Researcher: A lone tryptophan in a helix is the most distinctive residue of the site on our target, an excisionase family DNA binding protein from Rhodobacterales.

The target sequence is MEQFDDMLTPREWCKKLQKSGAIISERALRTKAREHGQFYALGRAMMLSADHVEKLLTLDAANSKRAD

The binder, a nanobody, starts as QVQLVESGGGLVQAGGSLRLSCAASGYTDSIFYMGWYRQAPGKERELVAGIFSRSGSTYYADSVKGRFTISRDNAKNTVYLQMNSLKPEDTAVYYCAALGVRPSAPWYWGQGTQVTVSS

Backbone model:
């Protein structure tokens, strides 16, 4: 199937995850996605799959758990 | 497309323990995140604990950290909440929630199970 069937923008993901324990701003999500290459471009939009988001949140959670 | 059924609630004395279970059925392979939420009378629903399916990363509310443990049995599509050192303030209806991987998938919610902690 098309690789974009299950993708959302970072803003849409932040809204979807609002009730979860994972706290990440739209800006932070966009920044981390670019830093780790975890996104697809669709025109001018950045699109993130669920796999992208979970990987990015895992990186963020590990930093939080290990932060001094 | 996903049904969630909670069990394990009940009446327990302060200092006691309970274990909640949430069994998921339907399109369970699409579940991205599962969590436990609670709502006391007159209060807003709040996150208790959550777990992501692939990473296994967990998140806890500060009020339950160190006392509650969320875990998942992927083979049974079941999430557990082990609640130890229970306090009267933990009295609430506890809801299981799940979020699917598809962008259009809504949050799925169970019907809730009552936990009552007496002093």
């Amino acid at each position: 199937m098309e690789q974009f069937d299950d993708m959302l923008t970072p803003r849409e993901w932040c809204k979807k995850l609002q009730k979860s324990g994972a706290i990440i701003s739209e800006r932070a999500l966009r920044t981390k996605a670019r830093e780790h290459g975890q996104f697809y471009a669709l025109g001018r939009a950045m699109m993130l799959s669920a796999d992208h988001v979970e990987k990015l949140l895992t990186l963020d959670a590990a930093n939080s758990k290990r932060a001094d | 497309q996903v049904q969630l059924v909670e069990s394990g609630g009940g009446l327990v004395q302060a200092g006691g323990s309970l274990r909640l279970s949430c069994a998921a059925s339907g399109y369970t392979d699409s579940i991205f995140y599962m969590g436990w939420y609670r709502q006391a009378p007159g209060k807003e629903r709040e996150l208790v604990a959550g777990i992501f399916s692939r990473s296994g990363s967990t998140y806890y509310a500060d009020s339950v950290k160190g006392r509650f443990t969320i875990s998942r049995d992927n083979a049974k599509n079941t999430v557990y909440l082990q609640m130890n050192s229970l306090k009267p303030e933990d009295t609430a209806v506890y809801y299981c929630a799940a979020l699917g991987v598809r962008p259009s998938a809504p949050w799925y919610w169970g019907q809730g199970t009552q936990v009552t902690v007496s002093s």

Modeller: All structures and outcomes here are computed, not measured. Numbering runs sequentially along each chain, with no antibody scheme. Each variant carries swaps in the binder and is compared with the template, the best design so far.

Researcher: The starting design has no reliable pose, so its contacts are unknown. Does F to H at position 32 in CDR1, with Y to Q at position 59 in CDR2, reduce predicted affinity?

Modeller: Yes, it does. The pose remains uncertain, so contacts cannot say why.

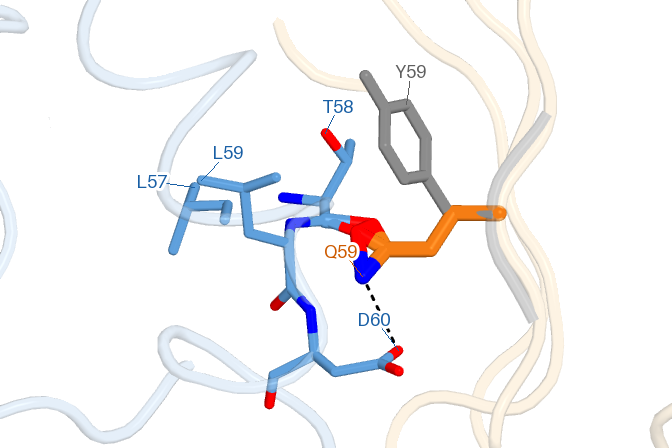
Y to Q at position 59 near target L57 to D60, with the old binder laid onto the new pose (old side chain gray, new orange, target blue). These views use one predicted model apiece and draw its polar contacts as dashes; the text counts only contacts that most of the models share.

Researcher: Briefly: R to Q at position 54, in CDR2, and binding?

Modeller: No predicted effect. Removing the charge leaves the pose unresolved.

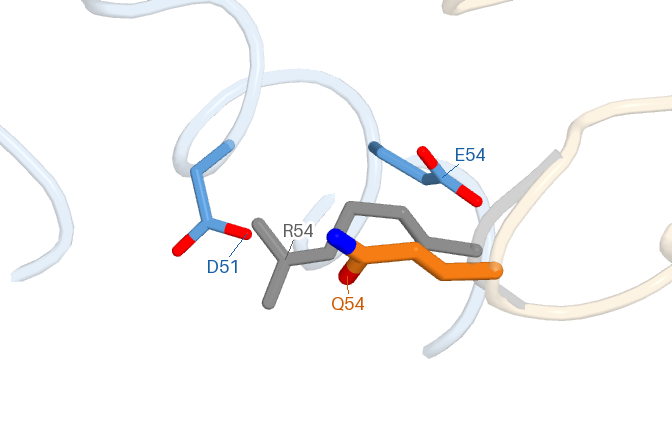
R to Q at position 54, with target D51 and E54.

Researcher: Take F to N at position 52 in CDR2, Y to Q at position 59, and P to A at position 103 in CDR3. Harmful or helpful?

Modeller: Harmful, the predictions suggest. Two aromatics become polar, but without a dependable pose no single swap can be blamed.

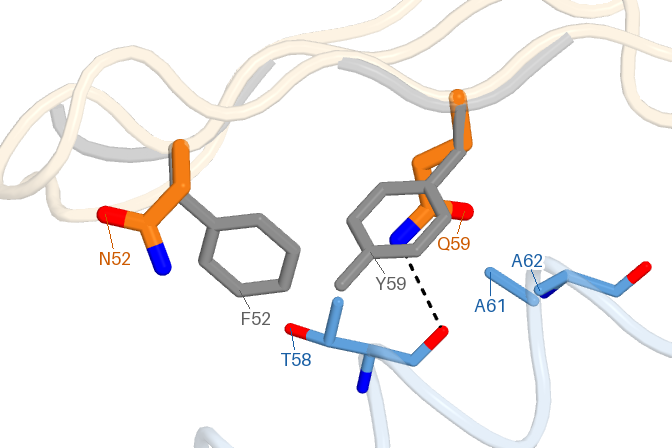
The swaps at 52 and 59 near target T58, A61 and A62, old binder superimposed.

Researcher: Could S to D at position 53, R to L at position 54 and L to Y at position 99 boost binding?

Modeller: No, predicted binding falls, with no trustworthy contacts to explain it.

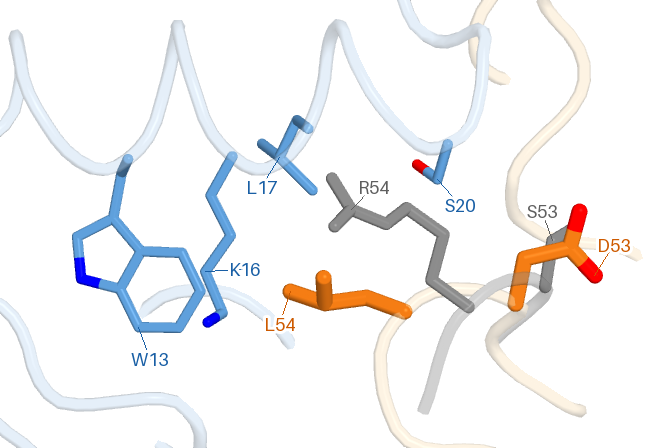
The swaps at 53 and 54 near target W13, K16, L17 and S20, old binder superimposed.

Researcher: Do F to S at position 52, R to I at position 54 and G to I at position 100 reduce affinity?

Modeller: Yes, computed affinity drops. The binder still finds no definite placement.

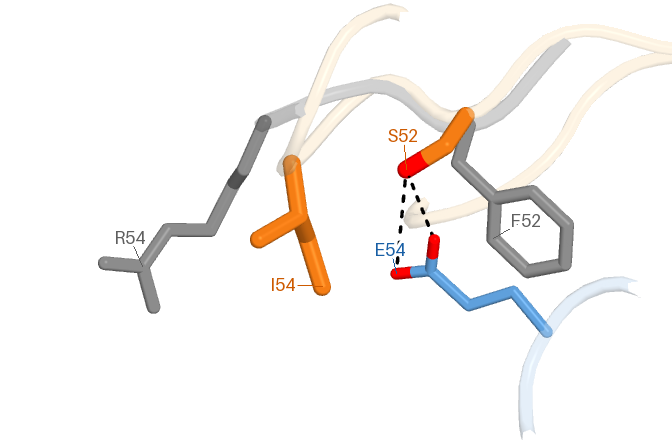
The swaps at 52 and 54 near target E54, old binder superimposed.

Researcher: Briefly: R to K at position 102, in CDR3?

Modeller: No effect on modelled binding. The charge is conserved and the pose stays unsettled.

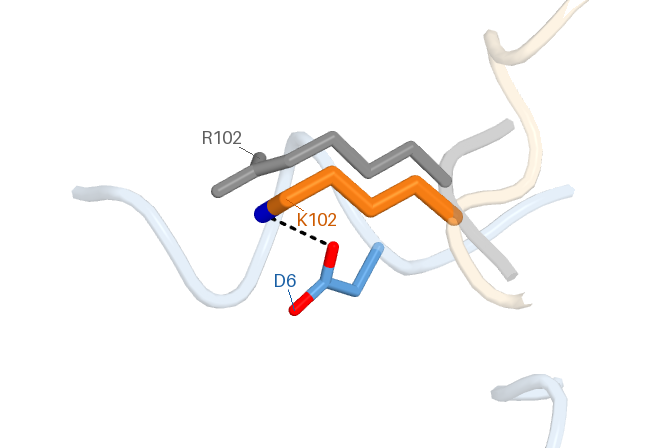
R to K at position 102, with target D6.

Researcher: Is F to R at position 52, with Y to V at position 59, harmful or helpful?

Modeller: Harmful, by prediction. Both rings go, but the pose is too uncertain to give a cause.

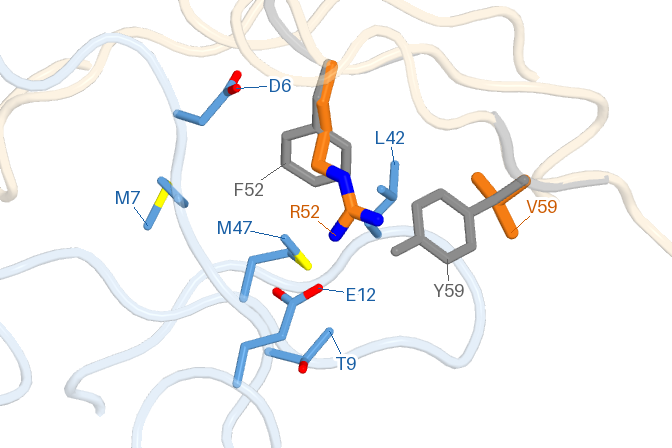
The swaps at 52 and 59 near target D6, M7, E12 and M47, old binder superimposed.

Researcher: Could S to N at position 55, in CDR2, boost binding?

Modeller: No, predicted binding stays level, still without a credible pose.

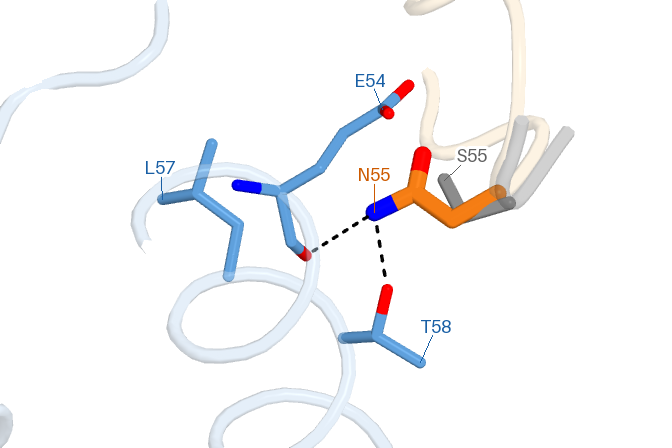
S to N at position 55, with target E54, L57 and T58.

Researcher: Does P to R at position 103, where the proline has no known partners, reduce affinity?

Modeller: No, it raises predicted affinity, and a confident pose appears. R103 makes a salt bridge with target E12, lies against L8, and hydrogen bonds to the backbone of M7. Its own backbone pairs with that of target D5. A long, positive side chain probably suits this acidic stretch, and removing proline frees a backbone NH. This becomes the template.

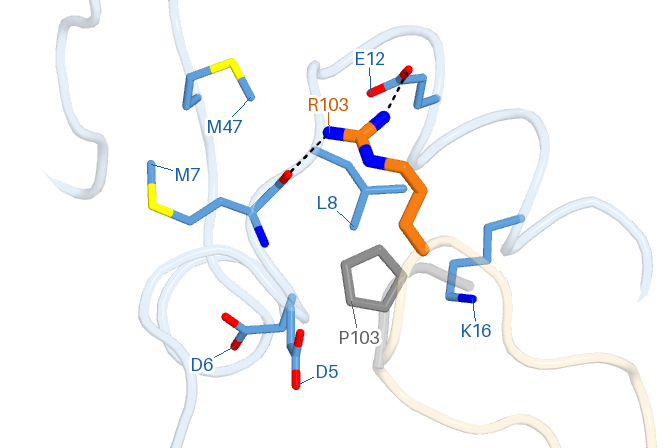
P to R at position 103, with target D5, M7, L8 and E12.

Researcher: In CDR2, S53 grazes target E54, and Y59 rests on target G21 and A22. Briefly: S to A at position 53 with Y to R at position 59?

Modeller: No net effect is predicted. A53 still only grazes E54. R59 lies against target A22 and L57 and hydrogen bonds to the L57 backbone, while binder F52 loses target L17. Gains and losses may cancel, and the template stays.

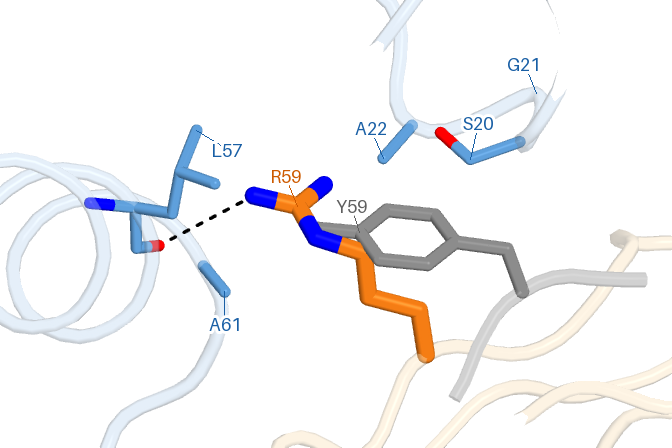
Y to R at position 59, with target G21, A22 and L57.

Researcher: Binder F32 sits against target W13, L17 and E54. Is F to V at position 32 harmful or helpful?

Modeller: Very harmful in the model, and the pose is no longer reliable. Valine is hydrophobic too, but probably too short to fill the space the ring occupies between the target's helices.

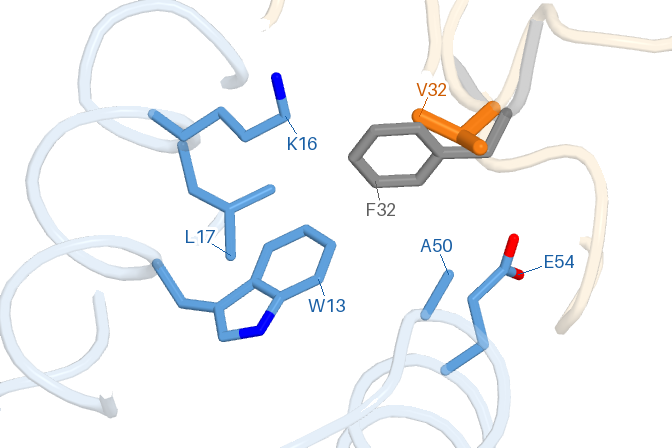
F to V at position 32 on the earlier pose, with target W13, L17 and E54.

Researcher: Binder S57, in CDR2, only brushes target T58. Could S to V at position 57 boost binding?

Modeller: Yes, it likely boosts modelled binding. Valine settles against T58, its branched nonpolar side chain plausibly matching the threonine's methyl group. The swap joins the template.

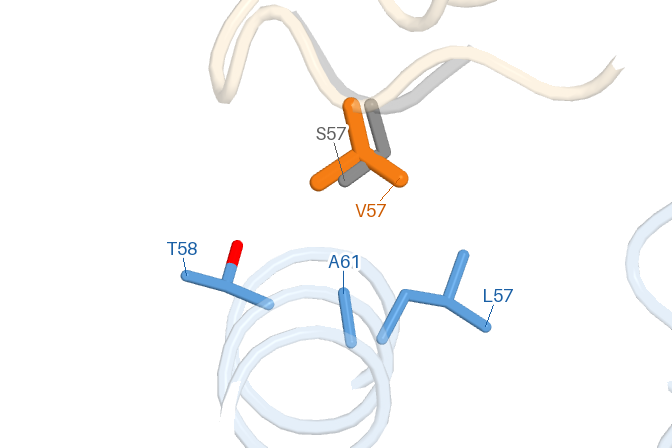
S to V at position 57, with target L57, T58 and A61.

Researcher: In CDR3, V101 skims target D5, D6, W13, K16 and A50, and S104 has no steady partner. Do V to P at position 101 and S to N at position 104 reduce affinity?

Modeller: No, predicted affinity rises, and both are kept. P101 fits against target D6 and A50, N104 has no lasting contact, and binder W107 loses target S20. Proline may stiffen the loop in a useful shape, though the two swaps share the credit.

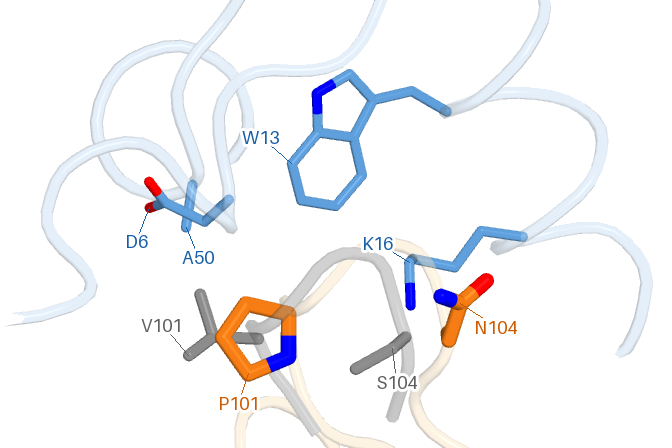
The swaps at 101 and 104, with target D6, W13, K16 and A50.

Researcher: Binder A105, in CDR3, has only a faint contact with target K16. Briefly: A to G at position 105?

Modeller: It sharply impairs predicted binding. Glycine keeps the same faint contact, so contacts don't explain the loss. Extra flexibility may be costly in this version of the loop.

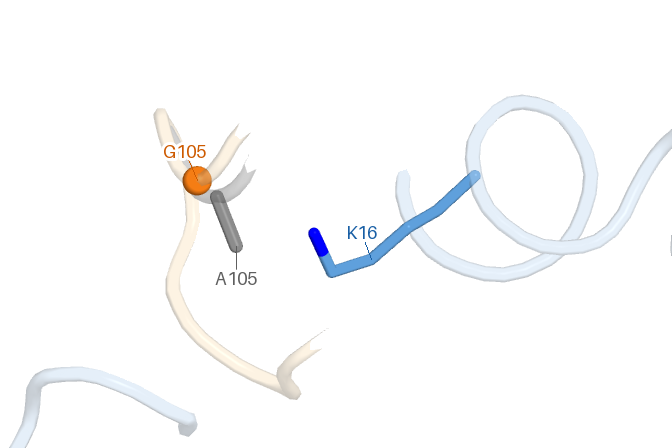
A to G at position 105, with target K16.

Researcher: Binder F52 lies against target L17, A22, E54 and L57, while S55 touches target E54 and hydrogen bonds to it through side chain and backbone. Is F to L at position 52, with S to A at position 55, harmful or helpful?

Modeller: Helpful, the predictions say, and both enter the template. L52 retains only target L57, and A55 keeps the packing and backbone bond with E54. Elsewhere, binder R54 trades its backbone bond to target E54 for a salt bridge, Y33 bonds to the target's G21 backbone, and W107 regains target S20. The smaller side chains may let their neighbours seat better.

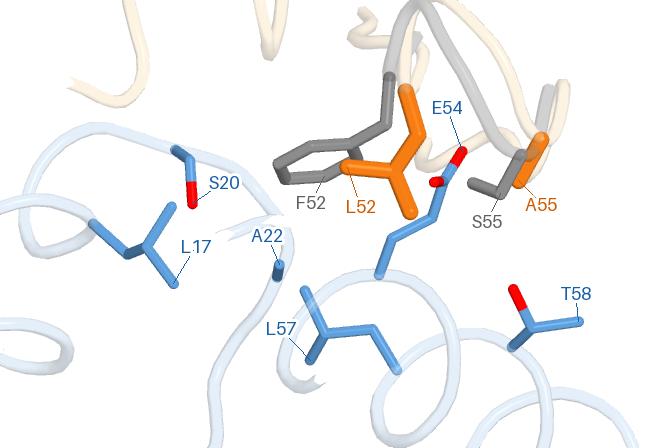
The swaps at 52 and 55, with target L17, A22, E54 and L57.

Researcher: Binder Y33 rests on target S20 and bonds to the G21 backbone. R54 touches target E54 and forms salt bridges with it and D51, and P101 meets target A50. Could Y to W at position 33, R to K at position 54 and P to T at position 101 boost binding?

Modeller: No, predicted binding falls steeply. W33 stays on S20 but shifts its hydrogen bond to that residue's backbone. K54 keeps the D51 bridge and exchanges the E54 bridge for a backbone bond, while T101 still meets A50. Lysine may span two carboxylates less well than arginine, but any of the three could be responsible.

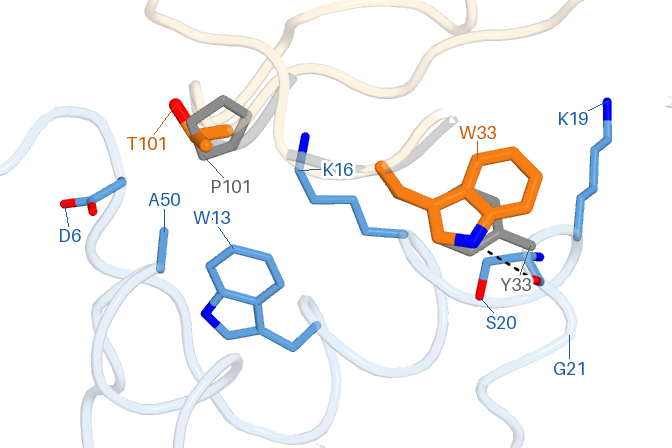
The swaps at 33 and 101, with target W13, S20, G21 and A50.

Researcher: Binder A105 still skims target K16, and P106 has no steady contact. Does A to G at position 105, with P to G at position 106, reduce affinity?

Modeller: Yes, greatly, by prediction, and the pose becomes uncertain. Two glycines may leave this loop too loose.

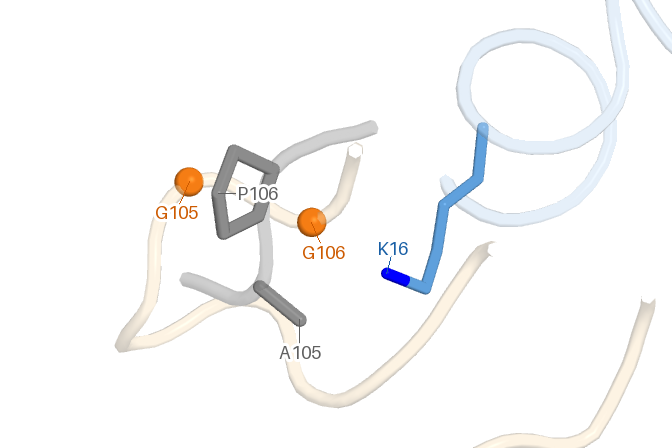
The swaps at 105 and 106 on the earlier pose, with target K16.

Researcher: The backbone of binder G100 hydrogen bonds to target K16. Briefly: G to S at position 100, together with A to G at position 105 and P to G at position 106?

Modeller: It improves predicted binding, and all three are kept. S100 retains the backbone bond to K16, G105 adds another, and G106 brushes it. Binder F32 gains target L57, and P101 gains target W13. Only the serine separates this variant from the previous one, so it makes the difference in this setting. It may restrain the loop enough for the glycines to wrap around the lysine.

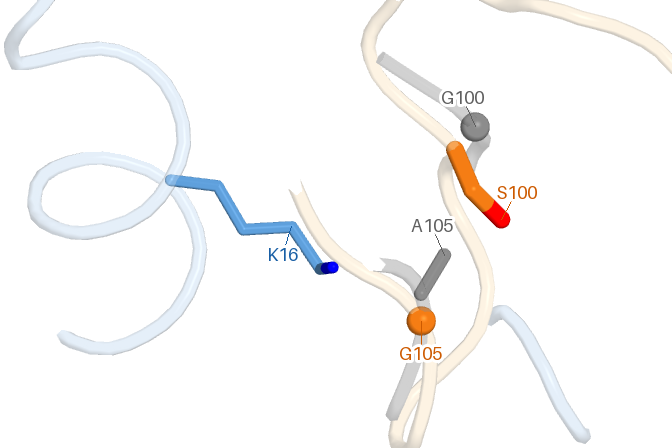
The swaps at 100 and 105, with target K16.

Researcher: Binder Y33 holds target S20 and the G21 backbone, and Y59 covers target G21 and A22. Is Y to K at position 33, with Y to L at position 59, harmful or helpful?

Modeller: Severely harmful in the model, with no dependable pose left. Flat rings probably suit this loop of small residues, though neither swap is tested alone.

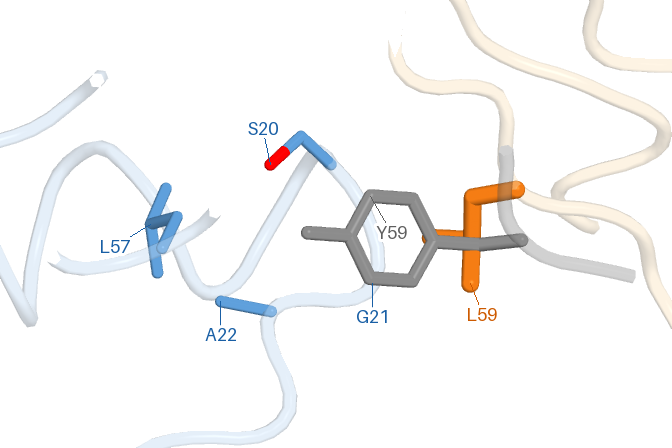
Y to L at position 59, with target S20, G21, A22 and L57.

Researcher: Which design is best overall?

Modeller: The current template, carrying L52, A55, V57, S100, P101, R103, N104, G105 and G106. It has a confident interface and is predicted to bind far better than the start.

Its sequence is QVQLVESGGGLVQAGGSLRLSCAASGYTDSIFYMGWYRQAPGKERELVAGILSRAGVTYYADSVKGRFTISRDNAKNTVYLQMNSLKPEDTAVYYCAALSPRRNGGWYWGQGTQVTVSS

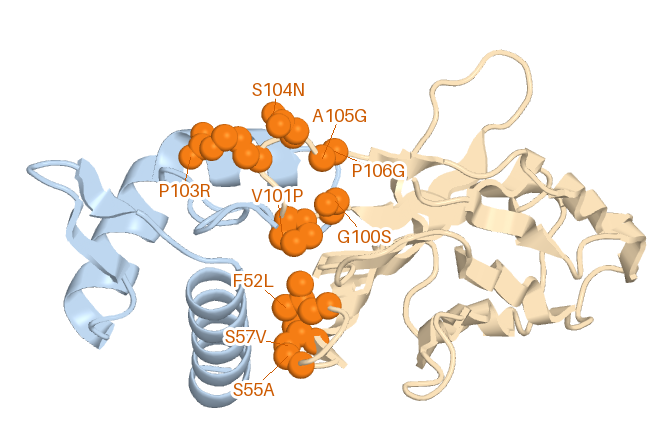
The final complex, target pale blue and binder pale orange, with changed side chains as orange spheres.

Researcher: What does this target want from a binder?

Modeller: The predictions favor an aromatic ring at binder position 32, in the largely hydrophobic patch of target W13, L17, A50, V53 and L57, with compact nonpolar residues at 52, 55, 57 and 101 around it. They favor arginines for the acidic residues: binder R103 at target E12, R102 at D5, and R54 at D51 and E54. Target K16 takes hydrogen bonds from the CDR3 backbone at 100, 102 and 105. The target loop from K19 to A22 suits aromatics, namely binder Y33, Y59, W107 and framework Y37.

They argue against shrinking F32, against replacing Y33 and Y59 together, and against glycine at 105 without the accompanying serine at 100 and glycine at 106.